Nanobody design review for a bacterial surface antigen domain-containing protein

A helix-borne tryptophan, with aspartates on one side and hydrophobic residues on the other, is the landmark of this site on a bacterial surface antigen domain-containing protein. All structures and binding effects here come from a computer model, with nothing measured.

Target sequence: MQFQFLRPTTALCILLGGICQPAQALELRWLQYSPVRYFTDKDWDMMKETARQLLNSGKDGDSATWENPESGNQGSLRALSTIEKGGTTCREAEITNQAKKRSGTSRFIFCRQADGTWKISR

Starting nanobody (VHH): QVQLQESGGGLVQPGGSLRLSCAASGYISGNQALNWVRQAPGEGREWVSGIFVRGGLPYYADSVKGRFTIARDNVKNTLYLLMDSLKSDDTAVYYCARVVPDTDDDDVTEYWGQGTQVTVSS

Here is the predicted structure of the unmutated complex.
């Protein structure tokens, strides 16, 4: 008997006899399948500091990594693009995190704040 | 028990904008994820967006990327969904959901609000 805990990559409906049967219930468990569930406070701090340095000083296309030997967790960040709009600098970054044999990649937009910090916009 | 109450729904024309709010009545720890989920008439539930509270990492369904923005105000203990460029197929009841991982490997507990209606029609 095959159990499928599928995460739909799109909002596809699987039609079965004219009835749409999306796998939406499995999507509410995305936190369980995310590597960041297993991040320690130090892992979060290392990821945030790595992001700060890359966003402040990196060029588009640059990458940075962090690794926490205490937890065995790690991540990488890659700067993708930079947009200046209305005096505000925003940068898109791709973040790959790895913990407990789980890996996840997502893209985020960081916008520089007046105090020089970066806040996730998207 | 933390209570979730959605508000901000309503009737809007295609191309319009709305901001949904989800007020939480109690403590939300950093290891939780907060989510927006919608259900159109006669359809199953569709995950829309989520944010991992520790680190503030936002995630979006492909169907809403670039149009919707999730944000959290830790001081007000409120989750927002900023919806731009609304389409008729965004019509649904929108639910706020809190996902709390068990200390165990794969289990979560889900807490749901009562929903707020969004209707996009000309």
């Amino acid at each position: 008997m095959q159990f499928q805990f599928l995460r739909p990559t799109t909002a596809l409906c699987i039609l079965l006899g004219g009835i749409c049967q999306p796998a939406q219930a499995l999507e509410l468990r995305w936190l369980q399948y995310s590597p960041v569930r297993y991040f320690t406070d130090k892992d979060w701090d290392m990821m945030k500091e790595t992001a700060r340095q890359l966003l402040n000083s990196g060029k588009d296309g640059d990458s940075a990594t962090w690794e926490n030997p205490e937890s065995g967790n790690q991540g990488s960040l890659r700067a993708l693009s930079t947009i200046e709009k209305g005096g505000t600098t925003c940068r898109e970054a791709e973040i790959t995190n790895q913990a407990k044999k789980r890996s996840g990649t997502s893209r985020f937009i960081f916008c520089r704040q007046a105090d020089g910090t970066w806040k996730i916009s998207r | 028990q933390v209570q979730l109450q959605e508000s901000g729904g309503g009737l809007v024309q295609p191309g319009g904008s709305l901001r949904l709010s989800c007020a939480a009545s109690g403590y939300i720890s950093g290891n939780q994820a907060l989510n927006w989920v919608r259900q159109a008439p006669g359809e199953g539930r569709e995950w829309v967006s989520g944010i991992f509270v520790r680190g503030g990492l936002p995630y979006y369904a492909d169907s809403v990327k670039g149009r919707f923005t999730i944000a959290r105000d830790n001081v007000k203990n409120t989750l927002y969904l900023l919806m731009d460029s609304l389409k008729s197929d965004d019509t649904a009841v929108y639910y706020c959901a809190r996902v709390v991982p068990d200390t165990d490997d794969d289990d979560v507990t889900e807490y749901w609000g009562q929903g707020t209606q969004v209707t996009v029609s000309s």

Numbering is sequential along each chain and follows no antibody scheme. The landmark is target Trp44, met at the start by Phe52, Arg54 and Leu57 of the binder's CDR2. That loop also reaches target Phe108, Ile120 and Arg122, while CDR3 lies along target Leu28, Leu31, Gln32 and Arg37. Each round mutates the best binder so far, the incumbent, and is judged against it. Mutations carry forward only when the incumbent changes.

Round 1. F52N, L57F and D102N together make predicted binding much weaker. In the incumbent, Phe52 rests against target Leu31, Val36 and Trp44, Leu57 meets target Trp44, Met47 and Phe108, and Asp102 has a backbone hydrogen bond to target Arg37. The model cannot place the variant reliably. A small polar asparagine plausibly suits this hydrophobic patch poorly, but the three effects cannot be separated.

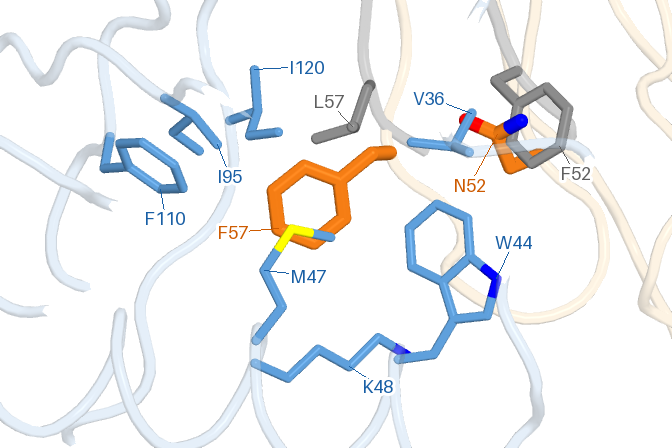
L57F and F52N near target Val36, Trp44 and Met47, with old side chains gray, new ones orange and target residues blue. Only one of the repeated predictions is pictured each time, with dashes for its possible hydrogen bonds; the discussion ignores those that don't recur across predictions.

Round 2. L57I with D105T gives a poorer predicted binder, whose pose is uncertain. Isoleucine stays hydrophobic but branches nearer the backbone, which may spoil the fit against target Trp44, Met47 and Phe108. Replacing binder Asp105 could also disturb its backbone hydrogen bond to target Arg37.

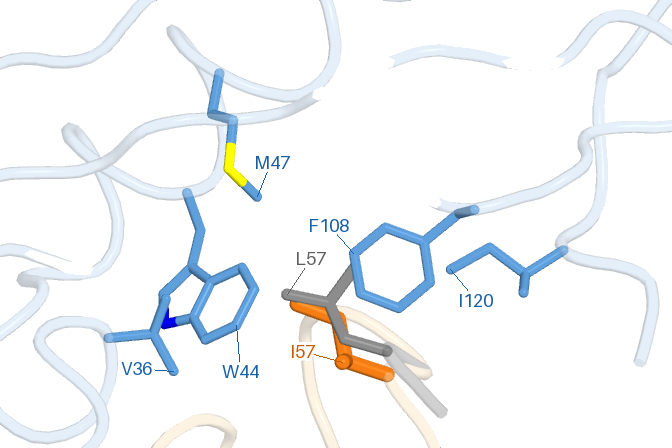
L57I among target Trp44, Met47 and Phe108.

Round 3. E110W leaves predicted binding about the same. Binder Glu110 lies against target Leu28, and the tryptophan extends to Leu31 as well. The pose shifts, bringing binder Phe52 against target Ser34. These added contacts bring no evident benefit, so the starting design stays.

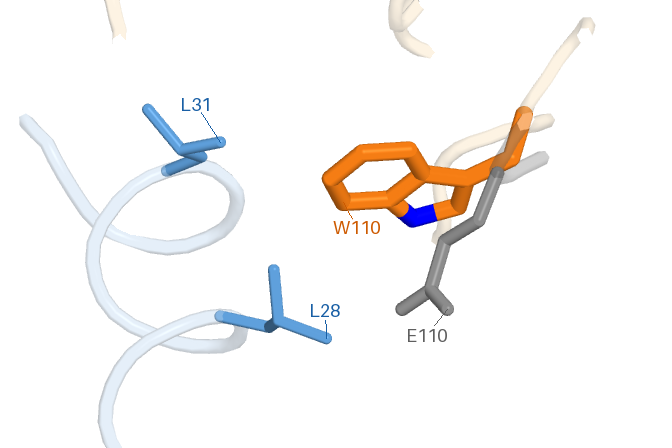
E110W beside target Leu28 and Leu31.

Round 4. With R54L and D106Y, the nanobody is much less likely to bind, by the model. Binder Arg54 normally leans on target Trp44 and forms salt bridges with Asp41 and Asp45, despite the like charge of nearby Lys48. Binder Asp106 pairs with target Arg102 and has a backbone hydrogen bond to target Gln32. No dependable pose emerges, but removing both charged partners is a reasonable explanation.

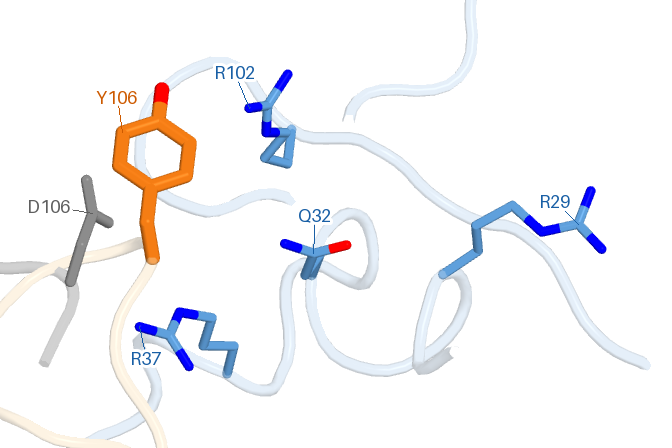
D106Y with target Gln32, Arg37 and Arg102.

Round 5. N35L, P101D and D107N produce no appreciable change in predicted binding. Binder Leu35 sits more firmly on target Trp30, Asp101 adds a salt bridge to target Arg37, and Asn107 only grazes that arginine. In the shifted pose, binder Phe52 gains target Ser34, but binder Ala33 leaves target Leu31 and the backbone hydrogen bonds of binder Asp102 and Asp106 disappear. Gains and losses may cancel.

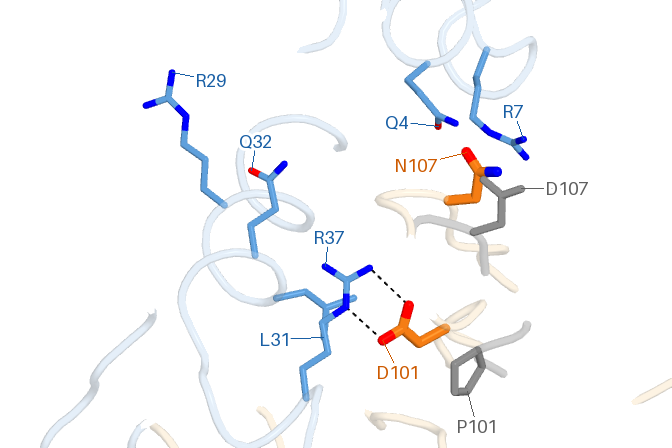
D107N and P101D near target Leu31, Gln32 and Arg37.

Round 6. The variant carrying P58I and T109R is expected to be a much weaker binder. Binder Pro58 nestles against target Phe108, Ile120 and Arg122, whereas binder Thr109 has no consistent partner. That puts suspicion on the isoleucine, although a paired change without a trustworthy pose cannot settle the matter.

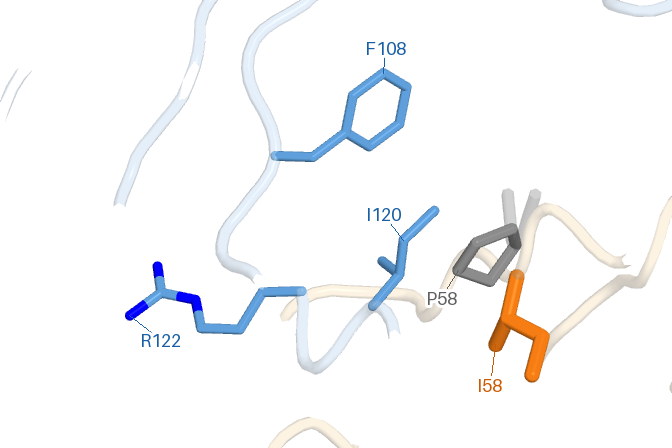
P58I beside target Phe108, Ile120 and Arg122.

Round 7. L57Y plus P58W yields a much poorer predicted binder. The original leucine and proline cover the target surface from Trp44 and Met47 across to Ile120 and Arg122. Two large aromatic side chains may not fit there, though the model offers no reliable pose to check.

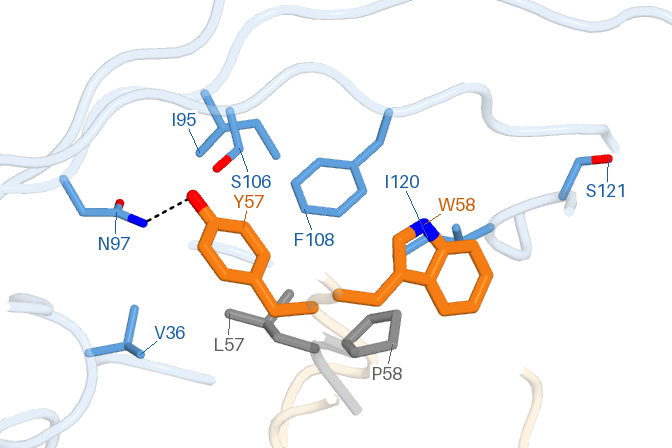
L57Y and P58W near target Val36, Phe108 and Ile120.

Round 8. P58W alone makes predicted binding much weaker, again leaving the pose unresolved. The tryptophan is therefore damaging even with binder Leu57 intact. Its double ring is probably too bulky for the place proline occupies against target Phe108, Ile120 and Arg122.

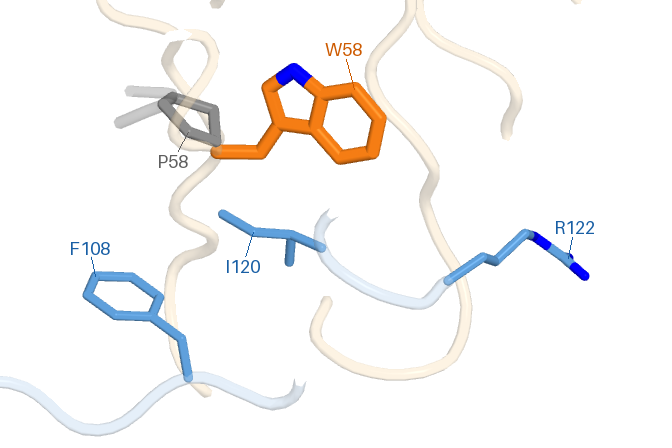
P58W with target Phe108, Ile120 and Arg122.

Round 9. P101F alone makes predicted binding much stronger, and this variant becomes the incumbent. Proline contacts target Arg37, while phenylalanine spans both Arg37 and Leu31. An aromatic ring can cover a leucine and lie along an arginine, which likely explains the gain. As the pose adjusts, binder Thr103 meets target Tyr38 and binder Asp106 gives up its salt bridge to target Arg102, so that pair appears dispensable.

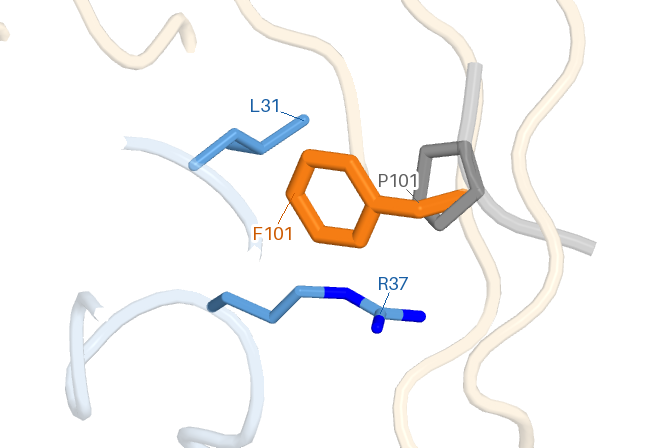
P101F against target Leu31 and Arg37, with the old binder laid onto the new pose.

Round 10. P58E and D106R leave the design much less likely to bind, by the model. The glutamate only brushes target Phe108 and Ile120, where proline sits snugly. Binder Arg106 trades a hydrogen bond to target Tyr38 for a backbone one to Arg37, and approaches the positive target Arg102. The pose moves, adding binder Tyr60 against target Arg122 but costing contacts with target Gln24, Met47 and Tyr38. Both lost packing and charge repulsion could contribute.

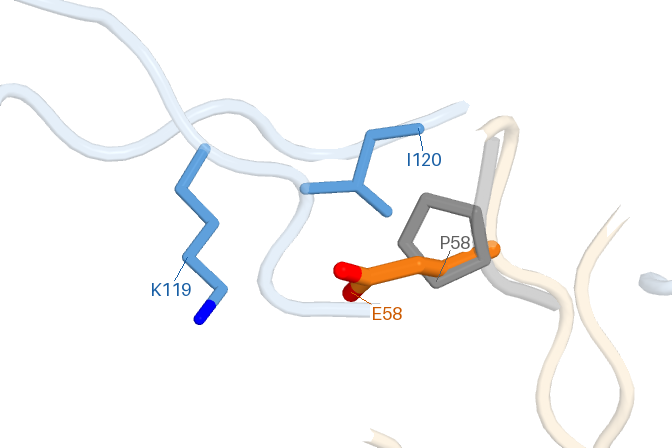
P58E near target Lys119 and Ile120, with the old binder laid onto the new pose.

Round 11. Combining L57V and P58V gives a much poorer predicted binder. Binder Val57 keeps target Trp44 and Phe108 but falls short of Val36 and Met47. Binder Val58 loses target Ile120 and Arg122 and scarcely reaches Phe108. Valine's short, branched shape seems unable to fill this surface, even though it is hydrophobic.

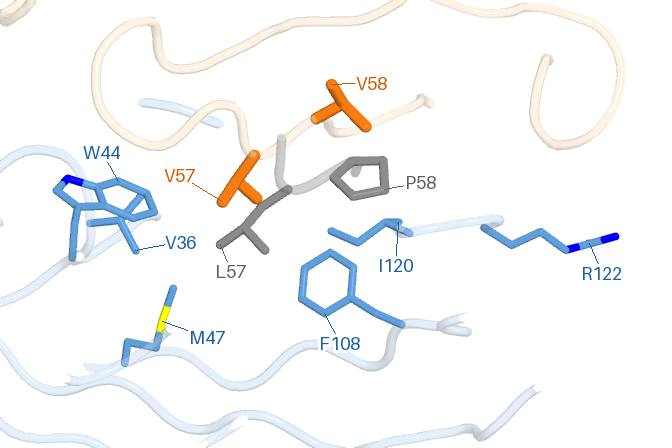
L57V and P58V among target Val36, Trp44, Met47, Phe108 and Ile120.

Round 12. After N35L and Y59L, predicted binding is weaker. In this incumbent, Asn35 touches target Leu28 and hydrogen-bonds to Trp30, and leucine exchanges both for contact with target Leu31. Binder Leu59 still meets target Trp30 and Phe108, but without a ring. Elsewhere, contacts with target Gln24, Glu27 and Met47 are lost, while the Arg102 salt bridge returns. N35L is tolerated in round 5, hinting that the tyrosine matters, but the asparagine has more to lose in the present pose.

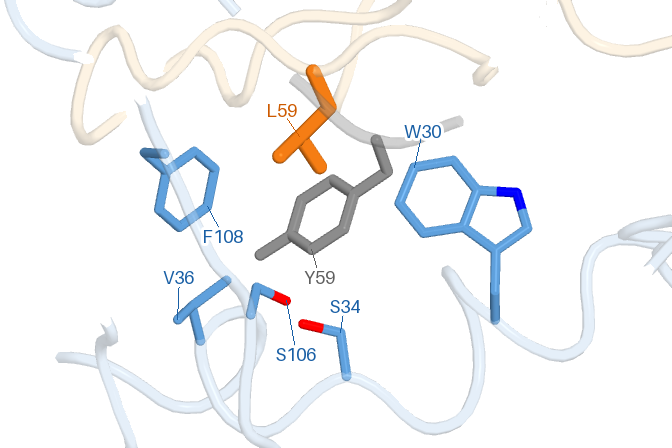
Y59L near target Trp30, Ser106 and Phe108.

Round 13. F52W with E110I is an equally good predicted binder, more or less, and is not kept. Binder Trp52 retains target Leu31, Ser34, Val36, Arg37 and Trp44 but drops Trp30. Binder Ile110 lies on target Leu28 as the glutamate does. Both positions appear to accept these substitutes.

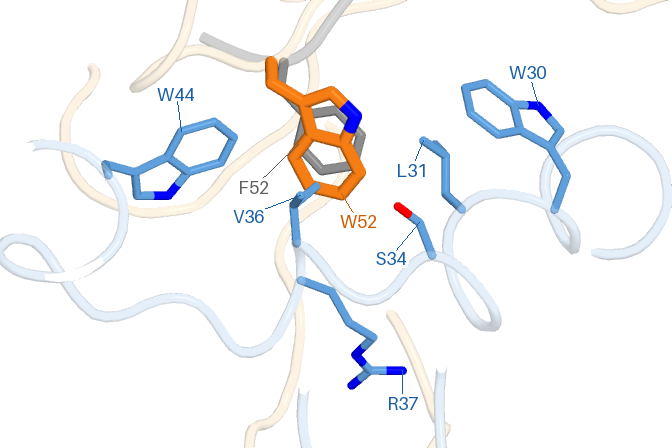
F52W surrounded by target Trp30, Leu31, Val36, Arg37 and Trp44.

Round 14. G55N and F101L are expected to make a much weaker binder. Leucine removes the ring spanning target Leu31 and Arg37, a likely cost given round 9. Binder Gly55 only skims target Trp44, Lys48 and Ile120, but a side chain there might crowd the site or strain the loop. The pose is too uncertain to distinguish these causes.

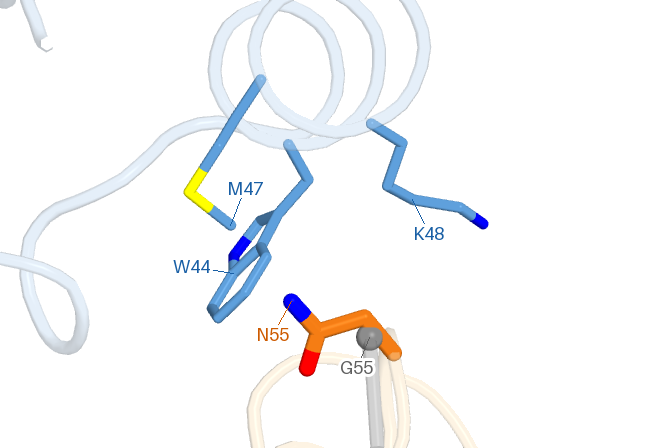
G55N near target Trp44, Met47 and Lys48.

Round 15. With G56V and T103Y, the model finds the nanobody less likely to bind. Binder Tyr103 keeps target Tyr38 and adds Thr40, while Val56, like glycine, hardly reaches target Ile120. Binder Pro58 loses target Arg122. Valine may distort CDR2, but the contacts at the mutated positions do not explain the decline.

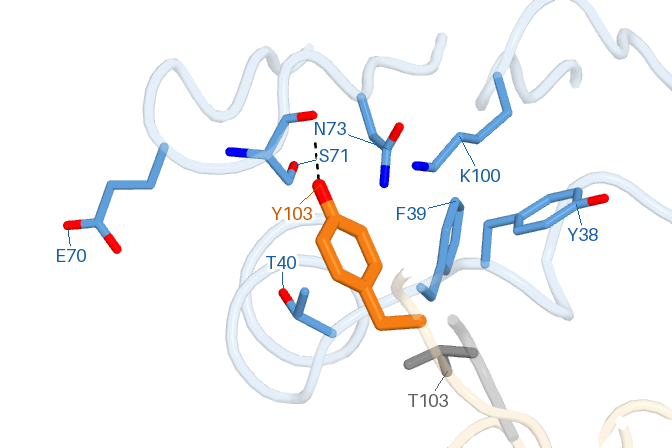
T103Y beside target Tyr38, Phe39 and Thr40.

Round 16. F52W, D104E and V108Y give a better predicted binder, and all three pass into the new incumbent. Binder Tyr108 settles against target Gln32, where valine only grazes target Arg37. Binder Trp52 holds target Leu31, Val36, Arg37 and Trp44 but loses Trp30 and Ser34. Neither acid at binder position 104 has a steady partner, and binder Tyr59 gains target Ser106. Since F52W also appears in the neutral round 13, V108Y is a plausible source of the gain, though it is never tested alone.

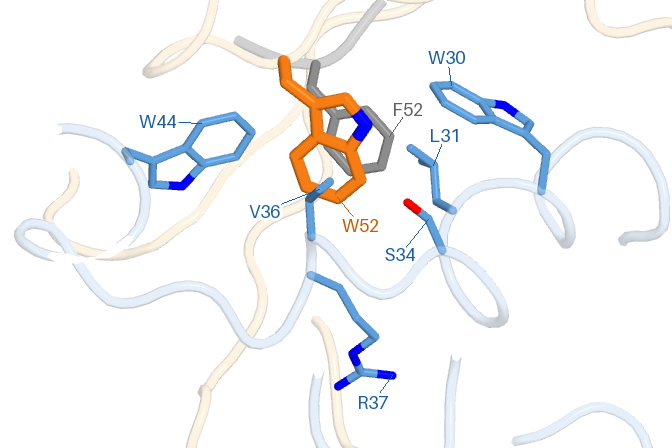
F52W with target Trp30, Leu31, Ser34, Val36 and Trp44.

Round 17. P58L and D106Q make predicted binding stronger, and both are carried forward. Binder Leu58 keeps target Ile120 and Arg122 while releasing Phe108. Binder Gln106 replaces the hydrogen bond to target Tyr38 with a backbone one to Arg37, and binder Asn31 gains a hydrogen bond to the backbone of target Phe39. Leucine branches farther out than valine or isoleucine and is smaller than tryptophan, which may let it fit. Glutamine makes the same backbone bond as arginine in round 10 without the charge. Either mutation could be responsible.

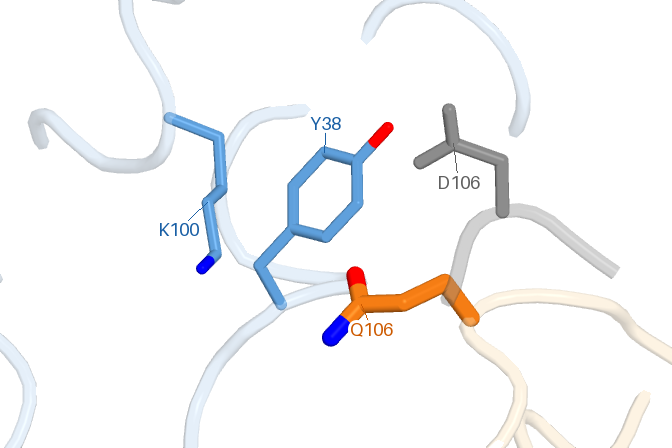
D106Q near target Tyr38 and Lys100, with the old binder laid onto the new pose.

Round 18. A33M leaves predicted binding essentially unchanged and is not adopted. Binder Ala33 touches target Leu31, and methionine also reaches Trp30. Other binder residues already cover that tryptophan, so there may be little left to gain.

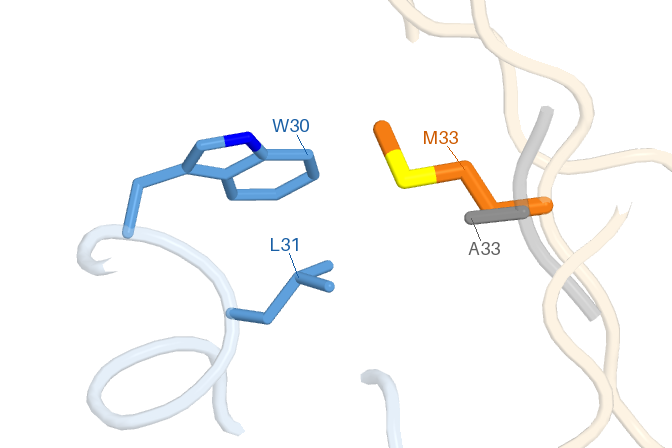
A33M beside target Trp30 and Leu31.

The best design overall comes from round 17 and carries F52W, P58L, P101F, D104E, D106Q and V108Y. Its predicted binding is much stronger than that of the start, and its interface is modelled with confidence.

Final sequence: QVQLQESGGGLVQPGGSLRLSCAASGYISGNQALNWVRQAPGEGREWVSGIWVRGGLLYYADSVKGRFTIARDNVKNTLYLLMDSLKSDDTAVYYCARVVFDTEDQDYTEYWGQGTQVTVSS

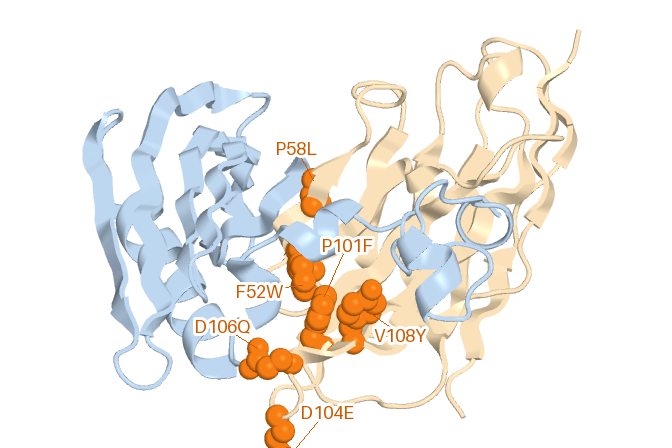
The whole final complex, with the target pale blue, the binder pale orange and side chains that differ from the start as orange spheres.

The predictions favor well-fitted hydrophobic cover of target Trp30, Leu31, Trp44 and Phe108. The clearest preference is for phenylalanine at binder position 101, across target Leu31 and Arg37. In the binder's CDR2 they favor phenylalanine or tryptophan at 52, leucine at 57, proline or leucine at 58 and tyrosine at 59, although most of this evidence comes from combined mutations. Polar contacts complete the modelled interface: binder Arg54 pairs with target Asp45, binder Asn31 bonds to target Trp44 and the nearby backbone, and binder Asn35 bonds to target Trp30. Neutral glutamine serves at binder position 106.

On the binder, the predictions argue most directly against tryptophan at 58. They also suggest avoiding valine, isoleucine or glutamate there, aromatic or beta-branched residues at 57, a small polar residue at 52, and replacement of Arg54 or the glycines at 55 and 56. Extra hydrophobic bulk at 33 or 110 is tolerated but brings no predicted gain.